User: The target is a plasmid stabilisation system protein from Moraxella: MPQLKLSQNAVANLAELDLSAAALDKLSKAFDLVCVFPNAGQLSERAKEQGENMREKSVRVGKRGYSFLYYHNQNHDEIVVLAVKASRQNIFNILD
The starting design is a 77-residue minibinder: QSQQSHNQRSFAIKILLIAISVINKGKKIVKKIKKKVKGKKKGKKIKKIIKIIEKLLDKLLIFIIKKFKEKGLIVRI

Predicted complex (target, then binder):
């Protein structure tokens, strides 16, 4: 089972989101889900442009939605969460 | 890695998410107080205290991120 990690960018995104206790729980469970099933997320539009294996997984919390961008680093057996957004946000916020 | 190792990492990440949420809520409360005291005589002293609290909340987040990076839970891209 891949090791779960967060990028610094994902942590920054999480710090800007106003997450309820229910959202935290469901995001945490979704992170675990993609560790068990690395291909559970859909291939990202970013992956189509860059040829990378980045995937997006959506999480519903009541009437609100969130999603996260992640990839499976097969060489190091890791799942790295790269970004997190609210579903109303069209584009992941990448701090560079 | 074992299921026990994954459970430990998953729990640690959940704690990180909770800590971030608590810090973010603290920042929002402090912003609301700052708005309520704007332009008031005692507001100048309260505003200075609020700046100190905002800096402490930022330092706490940086510290938590540093500790989680040392554990390999947060990575630089």
């Amino acid at each position: 089972m891949p090791q779960l990690k967060l990028s610094q960018n994902a942590v920054a995104n999480l710090a800007e989101l106003d997450l309820s206790a229910a959202a935290l729980d469901k995001l945490s469970k979704a992170f675990d889900l993609v560790c068990v099933f690395p291909n559970a997320g859909q291939l990202s539009e970013r992956a189509k442009e860059q040829g990378e294996n980045m995937r997006e997984k959506s999480v519903r919390v009541g009437k609100r939605g969130y999603s996260f961008l992640y990839y499976h680093n097969q060489n190091h057996d890791e799942i790295v969460v790269l970004a997190v957004k609210a579903s109303r946000q069209n584009i992941f916020n990448i701090l560079d | 890695q074992s299921q026990q190792s994954h459970n430990q990492r998953s729990f640690a990440i959940k704690i990180l998410l909770i800590a971030i949420s608590v810090i973010n809520k603290g920042k929002k409360i402090v912003k609301k107080i700052k708005k309520k005291v704007k332009g008031k005589k005692k507001g100048k002293k309260i505003k200075k205290i609020i700046k100190i609290i905002e800096k402490l909340l930022d330092k706490l987040l940086i510290f938590i991120i540093k500790k989680f990076k040392e554990k390999g839970l947060i990575v630089r891209i």
What is the site like?

Expert: The target offers a strand around L4 and L6, hydrophobic helix residues such as V11, L14 and F31, and acidic E16, D18 and D32. The binder meets it with two helices and a tail loop. All structures and binding changes here are computed, and none is confirmed by measurement.

User: What happens with binder mutations I to M at position 13, N to S at 24 and I to Q at 77?

Expert: Predicted binding is stronger, and this becomes the running best. In the first helix, flexible M13 reaches target L6 as well as L4, while S24 adds a hydrogen bond to the target's A15 backbone. In the tail, Q77 loses packing against target S7. No mutation can be credited alone.

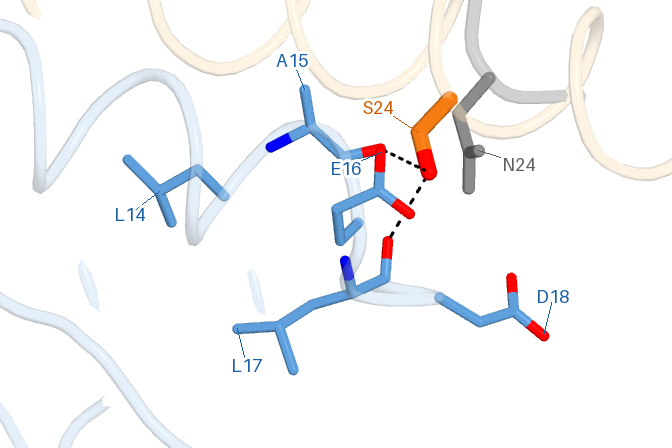
N to S at position 24 beside target A15 and L17, with old side chains gray, new ones orange and target residues blue. In every panel, a dashed line is a polar contact in that particular model; the text goes by what most predictions agree on, which may be fewer bonds.

User: And L to F at 16, L to P at 61 and R to Q at 76?

Expert: It is predicted to bind far more weakly, so the running best stays. F16 gains contact with target V11, but binder I20 loses V11 and L14. Proline may also distort the second helix.

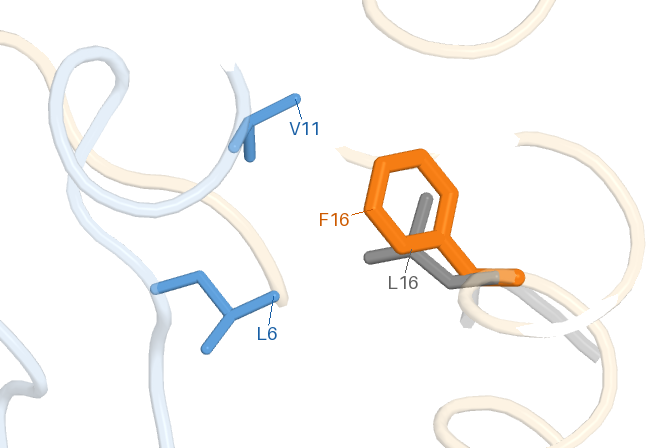
L to F at position 16, with target L6 and V11.

User: What about Q to I at 3, K to I at 14 and I to Y at 20?

Expert: Predicted binding is far weaker, with no reliable placement on the target. In the running best, binder I20 nestles against target V11, L14 and A15, where tyrosine may be too bulky.

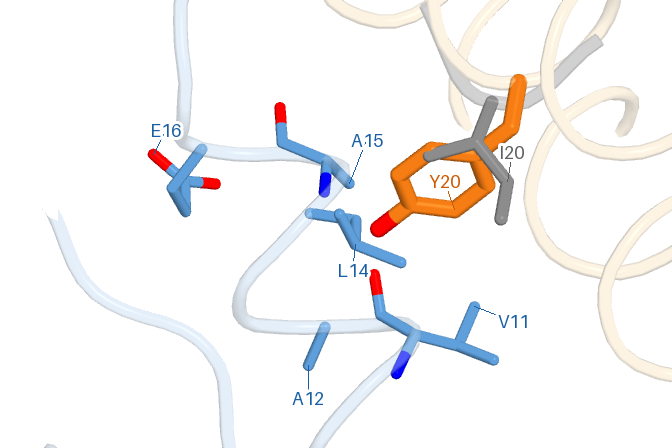
I to Y at position 20, overlaid on the earlier pose, with target V11, L14 and A15.

User: Next, R to H at 9, M to L at 13 and S to E at 24?

Expert: This variant is predicted to bind much more weakly. H9 bonds to the target's L4 backbone and L13 adds target F31, but E24 loses serine's two hydrogen bonds to target backbone. A longer, charged residue may fit poorly there.

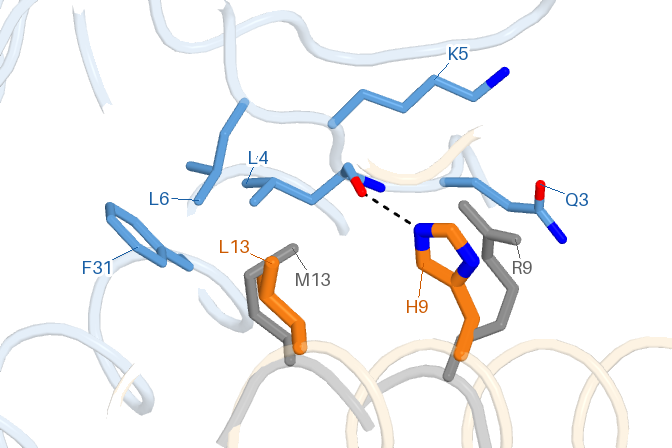
M to L at position 13 and R to H at 9, with target Q3, L4, L6 and F31.

User: How do K to L at 14, L to G at 16 and L to I at 73 fare?

Expert: Predicted binding is weaker. I73 keeps its backbone bond to target L6, but binder L17 trades target S28 and F31 for L24. Glycine may loosen the first helix.

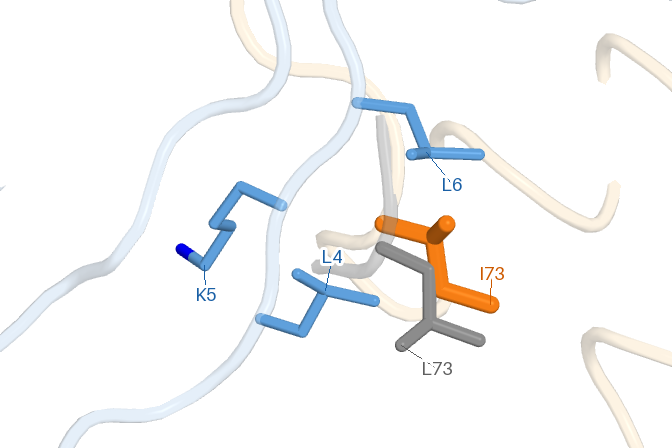
L to I at position 73, with target L4, K5 and L6.

User: And I to Y at 20, S to I at 21 and K to A at 69?

Expert: Predicted binding is far weaker, and no convincing complex emerges. Tyrosine again may crowd the target, while isoleucine lacks the hydroxyl that S21 can offer the target's L19 backbone.

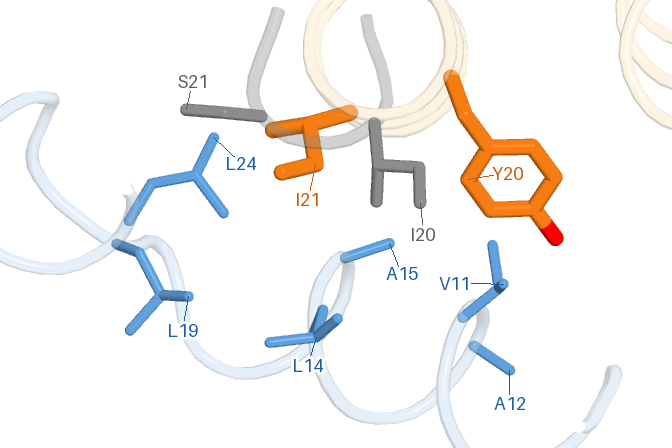
I to Y at position 20 and S to I at 21, with target V11, L14, L19 and L24.

User: What about M to V at 13, S to A at 24 and V to R at 75?

Expert: Predicted binding is about the same, so the running best stands. V13 loses target L6, A24 loses its hydrogen bonds, and R75 loses its backbone bond to target Q8. New salt bridges from binder K27 and K31 to target E16 may compensate.

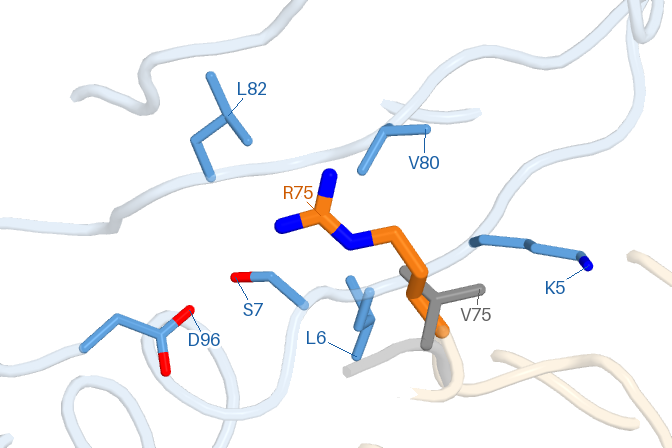
V to R at position 75, with target K5, S7 and V80.

User: Then R to H at 9, K to N at 27 and R to H at 76?

Expert: The design is predicted to bind more tightly and becomes the running best. H9 adds a hydrogen bond to the target's L4 backbone. Where K27 only grazed target E16, N27 bonds to it and to the A15 backbone, and binder K31 gains a salt bridge to E16. These may outweigh polar contacts lost elsewhere, though H9 also appeared in a much weaker predicted binder.

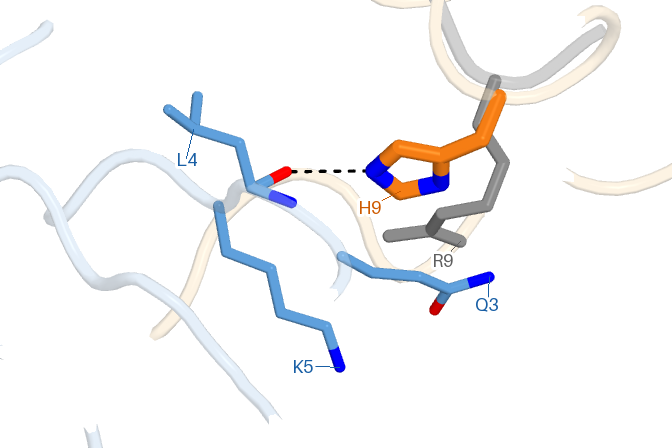
R to H at position 9, with target Q3, L4 and K5.

User: How about H to Y at 9, L to K at 56 and K to I at 69?

Expert: Predicted binding is weaker. Y9 keeps histidine's contacts and adds packing on target L4, while the other two remain marginal to the interface. The contacts leave the drop unexplained.

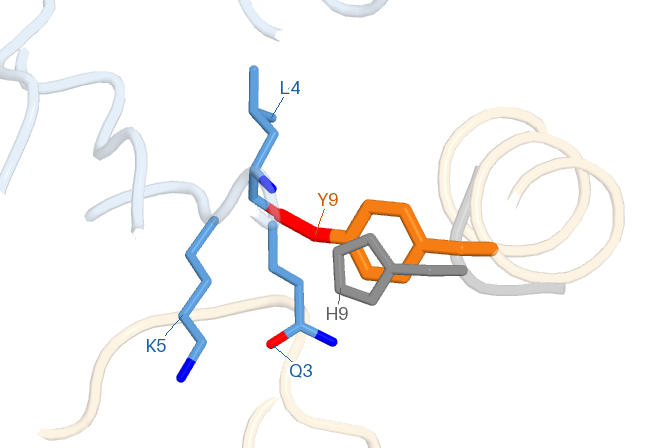
H to Y at position 9, with target Q3 and L4.

User: And S to K at 10, I to R at 20 and L to V at 61?

Expert: It is predicted to bind far more weakly, without a dependable pose. The round removes the serine that bonded to target D32 and puts a charge where I20 met hydrophobic residues, both plausible costs.

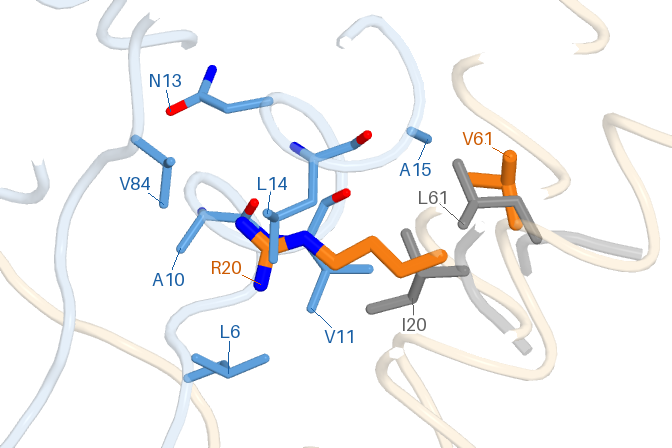
I to R at position 20 and L to V at 61, overlaid on the earlier pose, with target V11, L14 and A15.

User: What of K to P at 25, N to D at 27 and K to A at 69?

Expert: Predicted binding is much weaker, and the placement is uncertain. Proline may kink the first helix, and D27 may repel target E16, to which asparagine bonded.

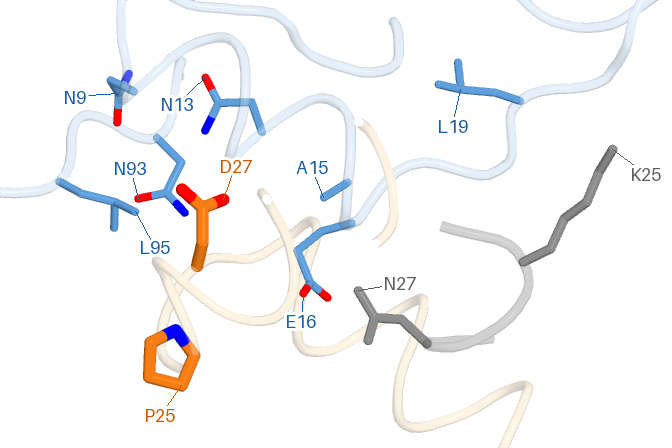
N to D at position 27 and K to P at 25, overlaid on the earlier pose, with target A15, E16 and L19.

User: Next, L to M at 17, K to R at 69 and I to P at 74?

Expert: Far weaker binding is predicted. M17 keeps target F31, but P74 gives up isoleucine's packing on target Q8 and V11. Binder L73 also loses its backbone bond to target L6, suggesting a dislodged tail.

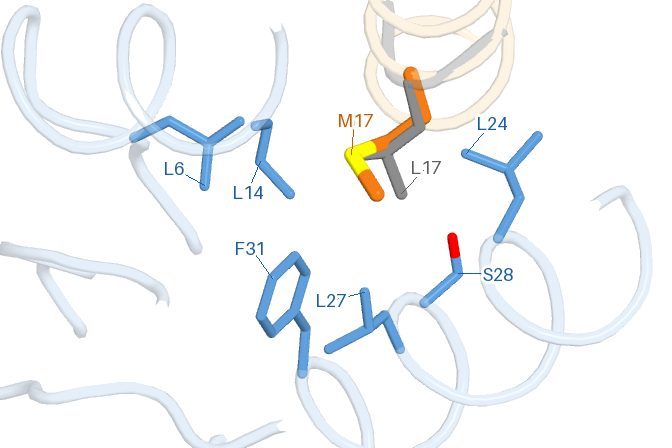
L to M at position 17, with target L14, L24, S28 and F31.

User: And L to I at 17, I to H at 74 and V to Y at 75?

Expert: Predicted binding is again far weaker, with no trustworthy pose. Rings may fit poorly where the tail's I74 and V75 lay against target K5, Q8 and V11.

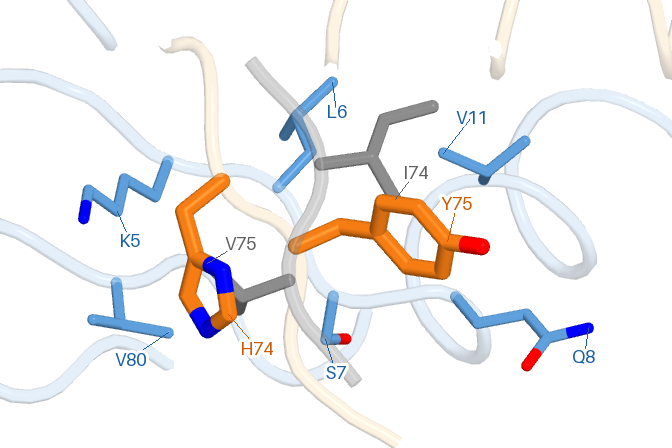
V to Y at position 75 and I to H at 74, with target K5, Q8 and V11.

User: What about K to R at 28, K to Q at 69 and G to S at 72?

Expert: Predicted binding is essentially unchanged, and the running best stays. R28 preserves the salt bridge to target D18, and the other two still only brush the target.

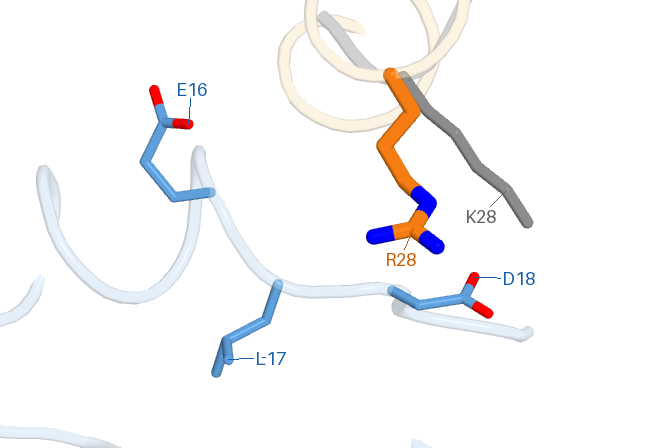
K to R at position 28, with target D18.

User: Then I to L at 23, K to V at 31 and Q to E at 77?

Expert: The variant is predicted to bind more weakly. E77 gains a bond to the target's Q8 backbone, but V31 cannot form lysine's salt bridge to target E16, and binder N27 loses E16 too.

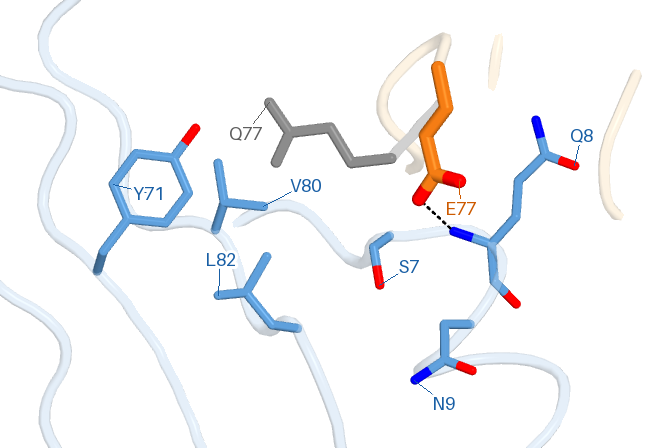
Q to E at position 77, with target S7, Q8 and N9.

User: And I to H at 20, I to E at 23 and K to Y at 28?

Expert: Predicted binding is far weaker, with no settled pose. Histidine brings polarity to the target's hydrophobic patch, and tyrosine removes the charge that paired with target D18.

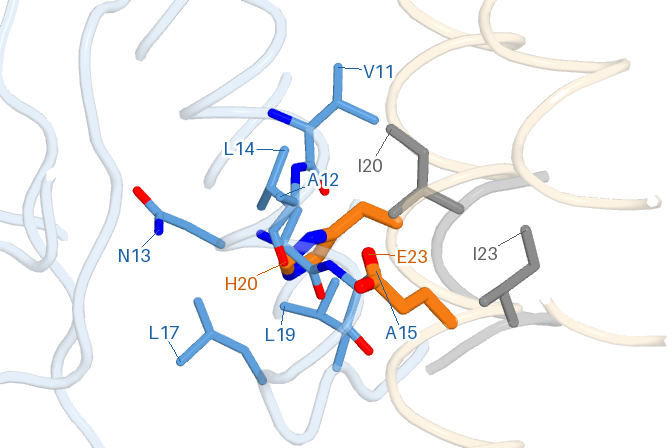
I to H at position 20 and I to E at 23, overlaid on the earlier pose, with target V11, L14 and A15.

User: Which design comes out best, and what does this target want?

Expert: The best carries the first and eighth rounds' mutations and is predicted to bind more tightly than the start: QSQQSHNQHSFAMKILLIAISVISKGNKIVKKIKKKVKGKKKGKKIKKIIKIIEKLLDKLLIFIIKKFKEKGLIVHQ

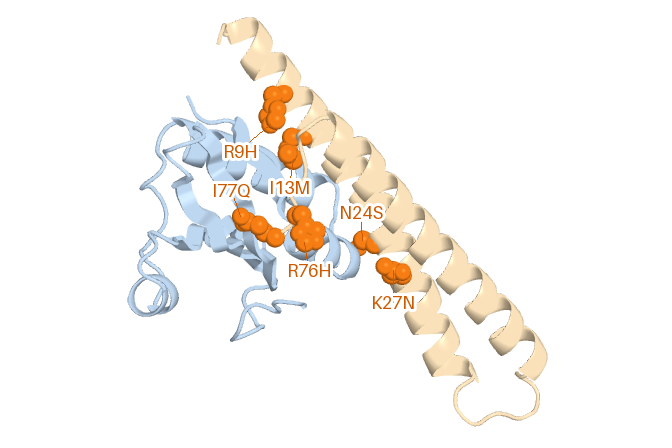
The final complex, with the target pale blue, the binder pale orange and changed side chains as orange spheres.

The predictions favor aliphatic binder residues at 13, 17 and 20 against target L4, L6, F31 and L14. They favor compact polar residues at 10, 24 and 27, and positive charges at 28 and 31 facing target D18 and E16. In the tail, they favor I74 and backbone bonds from 73 and 75 to target L6 and Q8. They disfavor rings or charge at 20, proline in the helices or at 74, and acids at 24 or 27, although each was tried only alongside other mutations.